FliS is a flagellar secretion chaperone, here from Pseudomonadota, that binds flagellin before its export. The site in question is a helical surface where leucines and a tyrosine lie among charged side chains.

Target sequence: MNKDAMQAYHQAGISSANYANPHQLILMLMDGALERVAKAKGAILQKALAEKGKHLSNTIMIISGLNDCLDMDAGGELSKNLSELYDYMRRRLLQANLDNDPDALDEVASLLNEIRSAWVAIPRPVQEAHGKNMYRQVAQALAD

Starting nanobody: EVQLVESGGGLVQAGGSLRLSCVASGITLSDRFTAWYRQPPGNERDWVATIYKTQAFYADSVKGRFTVSRDNAKNTLYLQMNSLEPEDTATYYCWDYDGNIWGQGTLVTVSS

Co-folded model of the target and the binder:
């Protein structure tokens, strides 16, 4: 587990003692990121810029952890496409922080919700087998 | 010089359909994040849809009614708008993220 993944777990309030399985861990990271995007949008609208910056910084860290969890061997081009989406989201979050742009946050939330929906839809036997097949299903569902 | 040129706007009755086009020159759209935004009269612009490669993403307000697509041979981005409502009245813009290039917009008016 690399440093970025550990930082993302910490920013999402996840410790190694608290997560149940890899599928649930990724879902908790996605939910943590979505929550913080929503809080950042609220902070922008309320002109609470310090809170906005905190939530956006934490969101970027969580998305970096999601990117580090990708199995590039399992998905090949499909995992690369998902990594490119995570990179785009981080860049849009940085722009939203600089520009106080709630539309960029709406876009990021939409992208993350689509990825989350594909993750939730993974059949239980594939979840229990754990490994490259989960990431291929997510990437393929997003391509459809 | 990079240009995006929108077309296809006009007056349409509620419940109707309209297809917007965005023709790009100076860039190839197929590997870029490109998007549709709209600006309702007297309001801030709103994000509508984003497309990247084969993946499309939509604002909740248009999901199920609007479809973004791209014709790589014509280097053209499309927005198919179905089940139009008066609230969809806006100037619609296409946007290229990497170049930060906006088109000039095309006006869509939906009457009741």
């Amino acid at each position: 587990m690399n440093k970025d993944a550990m930082q993302a777990y910490h920013q999402a309030g996840i410790s190694s003692a608290n997560y149940a399985n890899p599928h649930q861990l990724i879902l908790m990271l996605m939910d943590g990121a979505l929550e913080r995007v929503a809080k950042a949008k609220g902070a922008i609208l309320q002109k609470a810029l310090a809170e906005k910056g905190k939530h956006l910084s934490n969101t970027i860290m969580i998305i970096s952890g999601l990117n580090d969890c990708l199995d590039m061997d399992a998905g090949g081009e499909l995992s690369k496409n998902l990594s490119e989406l995570y990179d785009y989201m981080r860049r849009r979050l940085l722009q939203a922080n600089l520009d106080n742009d709630p539309d960029a946050l709406d876009e990021v939330a939409s992208l993350l919700n689509e990825i989350r929906s594909a993750w939730v839809a993974i059949p239980r036997p594939v979840q229990e087998a754990h490994g490259k097949n989960m990431y291929r299903q997510v990437a393929q569902a997003l391509a459809d | 010089e990079v240009q995006l040129v929108e077309s296809g706007g006009g007056l349409v009755q509620a419940g109707g359909s309209l297809r917007l086009s965005c023709v790009a020159s100076g860039i190839t759209l197929s590997d870029r994040f490109t998007a549709w935004y709209r600006q309702p009269p007297g309001n801030e612009r709103d994000w509508v849809a984003t497309i990247y490669k084969t993946q499309a993403f939509y604002a909740d307000s248009v999901k199920g009614r609007f479809t973004v697509s791209r014709d790589n041979a014509k280097n053209t981005l499309y927005l198919q708008m179905n089940s139009l409502e008066p609230e969809d009245t806006a100037t619609y813009y296409c946007w290229d993220y990497d170049g930060n290039i906006w088109g000039q917009g095309t006006l869509v008016t939906v009457s009741s």

Each chain is numbered sequentially, without an antibody numbering scheme. All structures here are predictions, and every outcome comes from scoring their interfaces rather than from measurement.

At the start, the binder's Phe33 in CDR1 and Trp95 and Tyr97 in CDR3 cover target Leu85, Tyr88, Arg91 and Arg92. CDR2 stretches from target Glu84 to Leu111 and Leu142, and the framework contributes too. Each design is compared with the baseline, the best design so far, and all changes are in the binder.

## Design 1

Y52L+Y97S ranks far lower than the starting nanobody. In the baseline, binder Tyr52 in CDR2 hydrogen-bonds to target Glu84, while Tyr97 lies against target Tyr88, Arg91 and Arg92 and hydrogen-bonds to Arg91. With both rings gone, no reliable binding mode emerges, and either loss could be responsible.

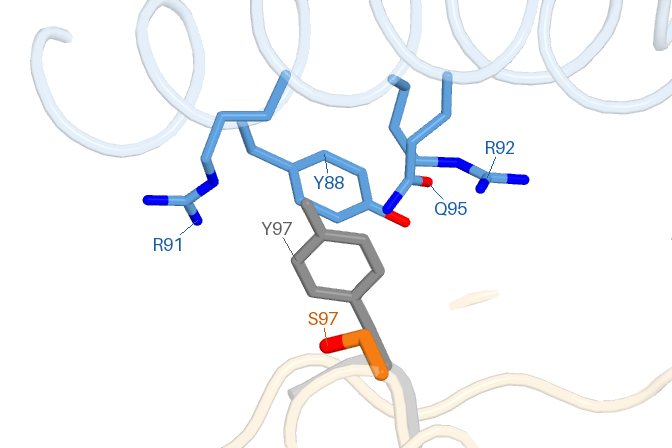
Y97S is overlaid on the earlier pose, with the old side chain gray, the new one orange, and target Tyr88, Arg91 and Arg92 blue. Each close-up shows one of several predicted models, with close polar atoms joined by dashes; the text goes by what most predictions agree on, which may be fewer bonds.

## Design 2

K53N+W95E is predicted to be very harmful. The binder's Lys53 in CDR2 forms salt bridges with target Glu77 and Glu84, and Trp95 rests on target Arg92. Asparagine lacks the charge and glutamate the broad ring, either of which may explain why the variant cannot be placed with confidence.

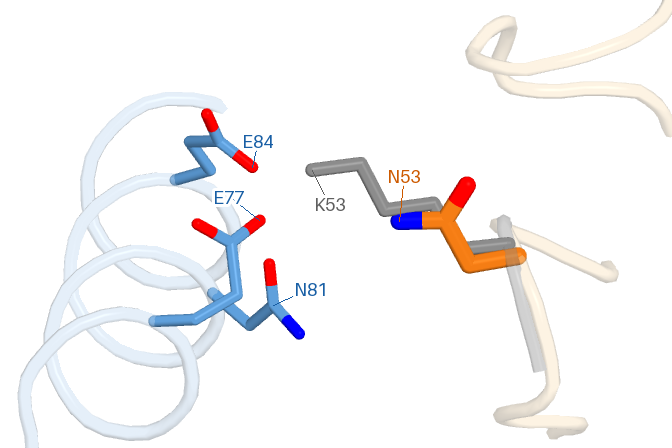
K53N is overlaid on the earlier pose near target Glu77, Asn81 and Glu84.

## Design 3

Q55L+F57G, both in CDR2, comes out far ahead in the prediction. Where Gln55 leans only on target Leu142, Leu55 also reaches Leu85, Leu111 and Glu114, a largely hydrophobic patch that suits leucine. Phe57 previously covered those residues, whereas Gly57 just grazes target Ser110 and Leu111.

Leucine seems to take over the space the ring vacates. The pair apparently outweighs the loss of binder Lys53's polar bonds to target Asn81 and Glu84, and of Tyr97's hydrogen bond to target Arg91. Both changes enter the baseline.

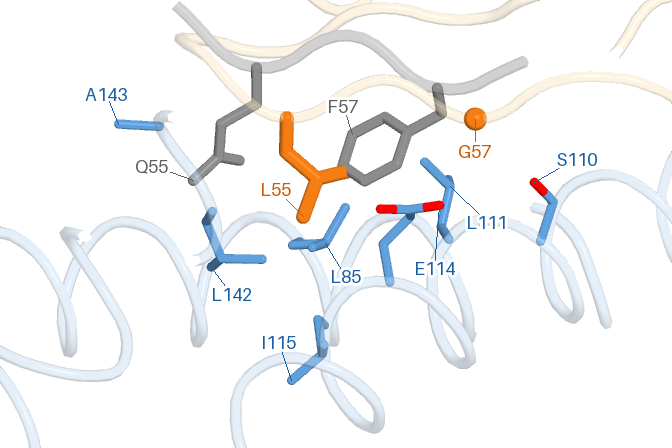
Q55L+F57G is shown with target Leu85, Leu111, Glu114 and Leu142.

## Design 4

Y52W+Y97L scores far below the new baseline. There, binder Tyr52 sits against target Asn81, and Tyr97 against target Tyr88, Arg91 and Arg92. Tryptophan may be too bulky, or leucine a poor substitute for a flat ring beside arginines, but the variant's placement is too uncertain to tell.

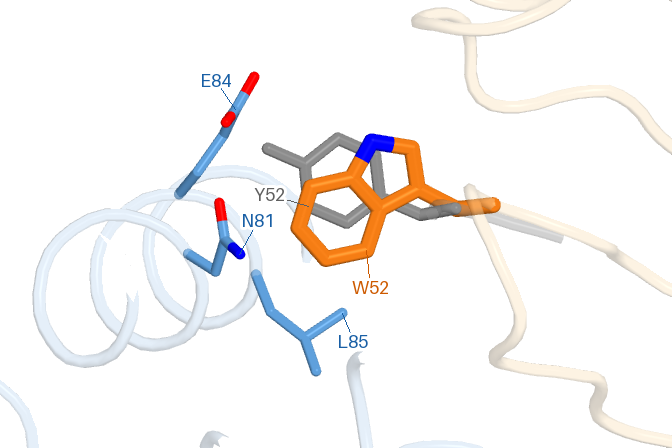
Y52W is shown with target Asn81, Glu84 and Leu85.

## Design 5

G57F, which restores the original phenylalanine, ranks much lower. Gly57 leaves room beside target Ser110 and Leu111, and refilling it gives no dependable pose. Since Phe57 is accommodated alongside Gln55 in the starting binder, the likely problem is competition with Leu55 for the same patch. The leucine appears to need the glycine.

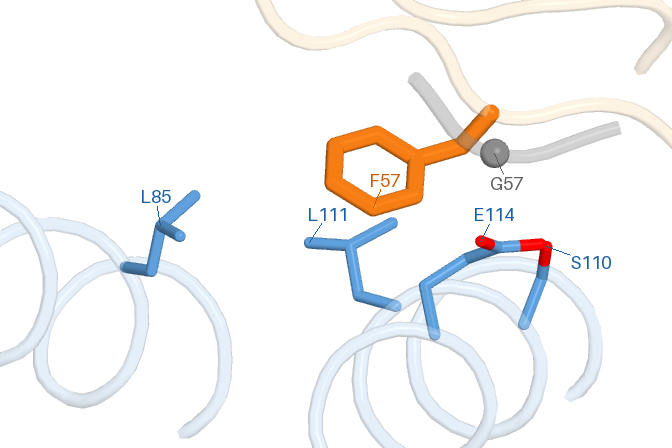
G57F appears among target Leu85, Ser110, Leu111 and Glu114.

## Design 6

With Y52H+G57F, the binder falls far behind in the prediction. Histidine shrinks the ring that meets target Asn81, phenylalanine again adds bulk near target Leu111, and no clear pose results. G57F alone already causes a large drop, so this says little about His52.

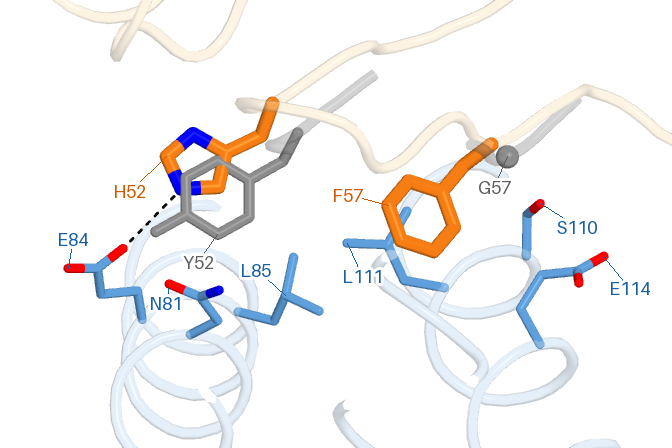
Y52H+G57F is shown with target Asn81, Glu84, Leu85 and Leu111.

## Design 7

K53R is predicted to be strongly harmful. Binder Lys53 lies against target Asn81 in the baseline, and the arginine version has no trustworthy placement despite keeping the positive charge. Its wider head may fit poorly, though the contacts do not explain so large an effect.

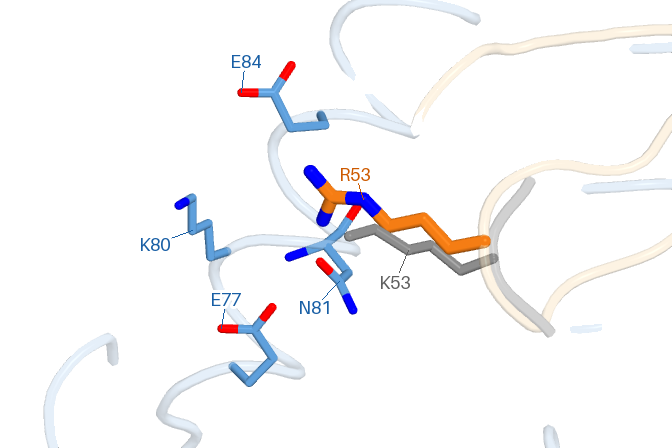
K53R is laid onto the earlier pose beside target Glu77, Lys80, Asn81 and Glu84.

## Design 8

F33Y+Y97D ranks far below the baseline. Binder Phe33 contacts target Leu85 and Tyr88, where an added hydroxyl may be hard to bury. Aspartate at 97 could in principle pair with target Arg91 or Arg92, but it gives up the ring that covers them. The modelled complex is unreliable, and the two effects cannot be separated.

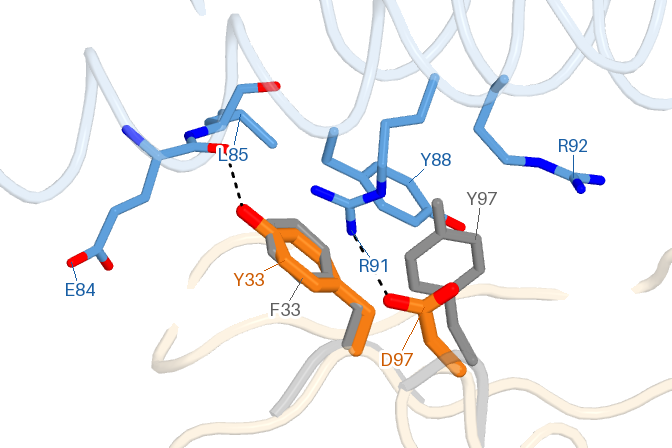
F33Y+Y97D is shown with target Leu85, Tyr88, Arg91 and Arg92.

## Design 9

T50S, in CDR2, scores far below the baseline. Thr50 both hydrogen-bonds to target Glu107 and presses against it. Serine keeps the hydroxyl, yet the binder finds no convincing pose. Threonine's methyl group may fill a small gap or hold the hydroxyl in position.

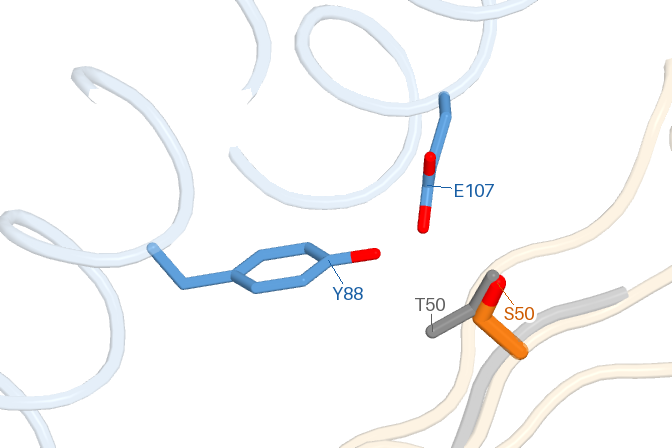
T50S is overlaid on the earlier pose with target Tyr88 and Glu107.

## Design 10

T54G, also in CDR2, ranks higher and joins the baseline. Thr54 only brushes target Leu142 and Ala143, and Gly54 only Leu142, so direct contact does not explain the gain. Glycine may let the loop turn more easily next to binder Leu55. Elsewhere, Tyr97 regains its hydrogen bond to target Arg91.

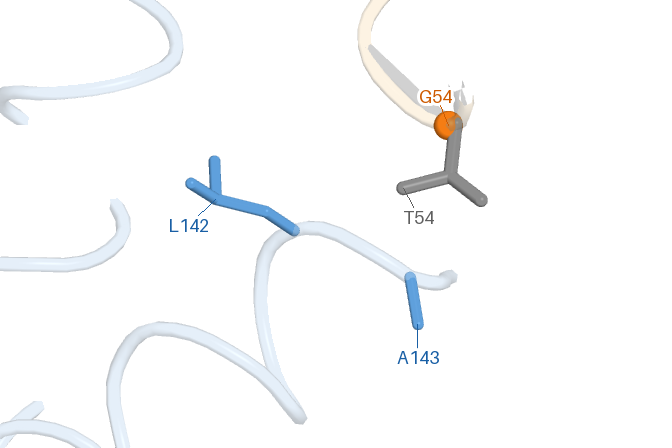
T54G is shown beside target Leu142 and Ala143.

## Design 11

Y52A+Y97W comes out far behind in the prediction. Binder Tyr52 now rests on target Asn81 and Glu84, which alanine could hardly reach. Tryptophan keeps position 97 aromatic, but is larger and lacks tyrosine's hydroxyl, a likely partner for target Arg91. No firm pose emerges, and neither change can be singled out.

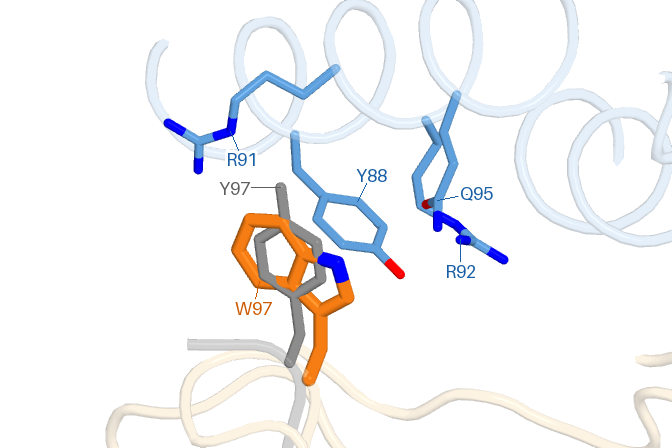
Y97W appears with target Tyr88, Arg91, Arg92 and Gln95.

## Design 12

Y58H, in CDR2, is predicted to be harmless, ranking about level with the baseline. Both residues make a backbone hydrogen bond to target Ser110, which probably explains the tolerance. Binder Trp47 loses a backbone hydrogen bond to target Asp103, and Tyr97 its packing against target Arg91, at no evident cost. The baseline keeps Tyr58.

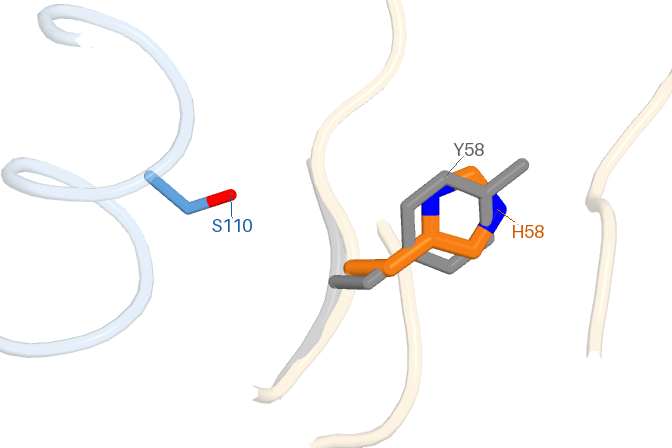
Y58H is shown next to target Ser110.

## Design 13

F33P+Y58H scores above the baseline, and both changes are carried forward. Pro33 keeps Phe33's contact with target Tyr88 but gives up Leu85, while His58 retains the backbone bond to target Ser110. Binder Tyr52 trades target Asn81 for Tyr88, and binder Lys53 settles against target Glu84, restoring their salt bridge.

Because Y58H alone is neutral, proline probably drives the gain, at least alongside His58. Its compact ring may leave room for CDR2 to move closer.

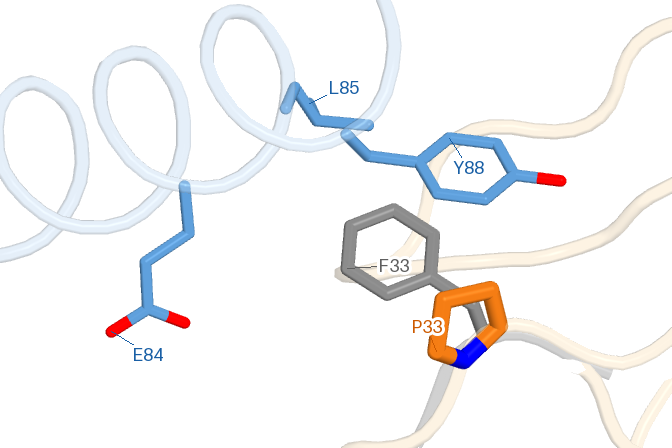
F33P is shown with target Glu84, Leu85 and Tyr88.

## Design 14

G57E+D98N ranks much lower. Gly57 barely reaches target Ser110 and Leu111, and Asp98 in CDR3 only skims target Arg91. The variant cannot be positioned reliably. Glutamate may crowd binder Leu55 or be repelled by target Glu107 and Glu114, although losing the negative charge near Arg91 could also matter.

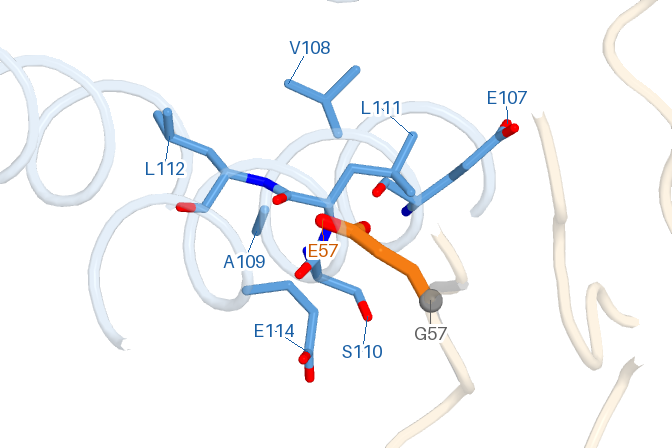
G57E is laid onto the earlier pose among target Glu107, Ser110, Leu111 and Glu114.

## Design 15

The prediction puts K53Y+Y97I far behind. In the baseline, Lys53 lies along target Asn81, Glu84 and Leu85, and Tyr97 covers target Tyr88, Arg91 and Arg92. Neither replacement holds a consistent contact, the binder shifts, and its Leu55 leaves target Leu142. One or both original residues probably help fix the binder's orientation.

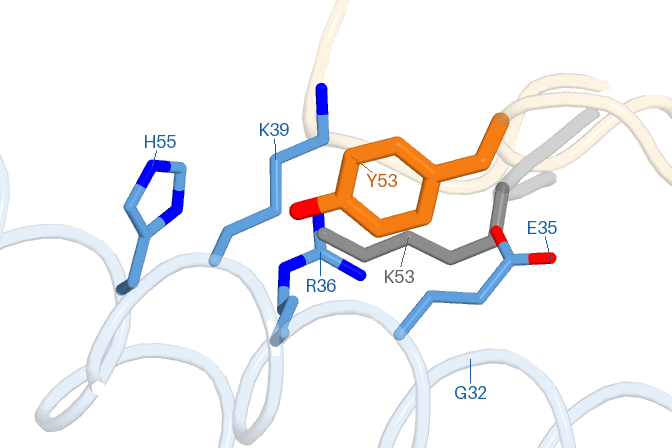
K53Y is shown with the old binder laid onto the new pose, near target Glu35, Arg36, Lys39 and His55.

## Design 16

Y52S+Y97S is predicted to be very harmful. Binder Tyr52 spans target Glu84, Leu85 and Tyr88, whereas Ser52 scarcely meets Leu85. Ser97 keeps target Tyr88 but loses Arg91 and Arg92, and binder Lys53 no longer packs against target Glu84 and Leu85. Small hydroxyl side chains seem unable to supply the reach and surface of this pair of rings.

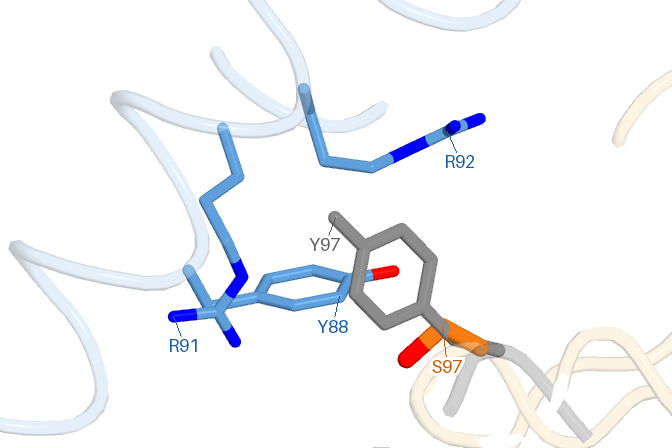
Y97S appears with target Tyr88, Arg91 and Arg92.

## Design 17

T50I ranks lower than the baseline. Ile50 still touches target Glu107 and adds Tyr88 and Leu111, while binder Tyr97 gains a hydrogen bond to target Gln95. However, threonine's hydrogen bond to Glu107 is gone. Taking a partner from that carboxylate probably costs more than the extra packing returns.

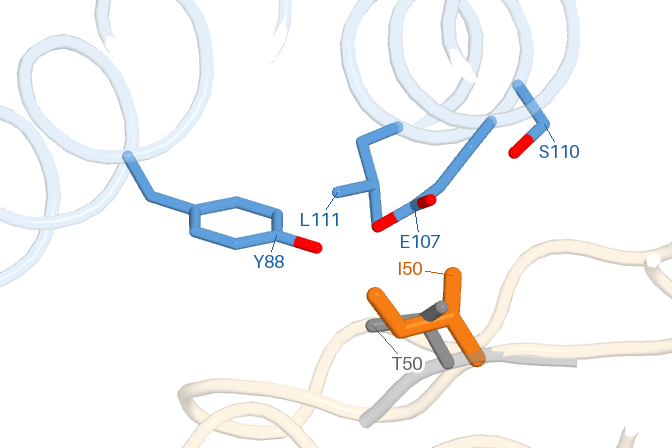
T50I is shown with target Tyr88, Glu107, Ser110 and Leu111.

## What the target favors

The best overall is design 13, which carries F33P+T54G+Q55L+F57G+Y58H. It ranks far higher than the start, and its interface is predicted with confidence.

Final sequence: EVQLVESGGGLVQAGGSLRLSCVASGITLSDRPTAWYRQPPGNERDWVATIYKGLAGHADSVKGRFTVSRDNAKNTLYLQMNSLEPEDTATYYCWDYDGNIWGQGTLVTVSS

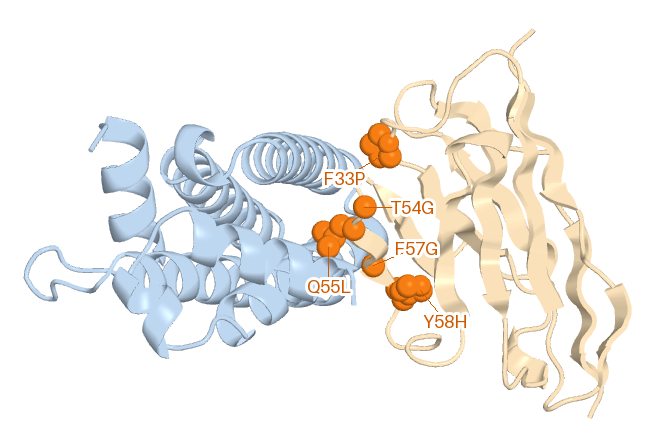
The whole final complex shows the target in pale blue and the binder in pale orange, with side chains that differ from the start as orange spheres.

The predictions favor leucine at binder position 55, set against target Leu85, Leu111, Ile115 and Leu142, together with glycine at 57. Compact residues are also preferred at 54 and 33, where glycine and proline add no direct contact but may help their neighbors fit.

Around that hydrophobic patch, they favor Tyr52 against target Glu84, Leu85 and Tyr88, Lys53 paired with target Glu84, and Thr50 offering both a hydroxyl and a methyl group near target Glu107. In CDR3, aromatic Trp95 and Tyr97 cover the target's Arg91 and Arg92 region. Positions 52, 95 and 97 are only ever changed alongside another, so their individual importance is inferred. Framework Tyr37 and Trp47 complete the interface but are untested, and position 58 accepts tyrosine or histidine.

The predictions argue against phenylalanine at 57 beside Leu55, and possibly against an acid there. They also disfavor replacing the tyrosines at 52 and 97 together, trading Thr50's hydrogen bond for hydrophobic bulk, and even the conservative changes T50S and K53R.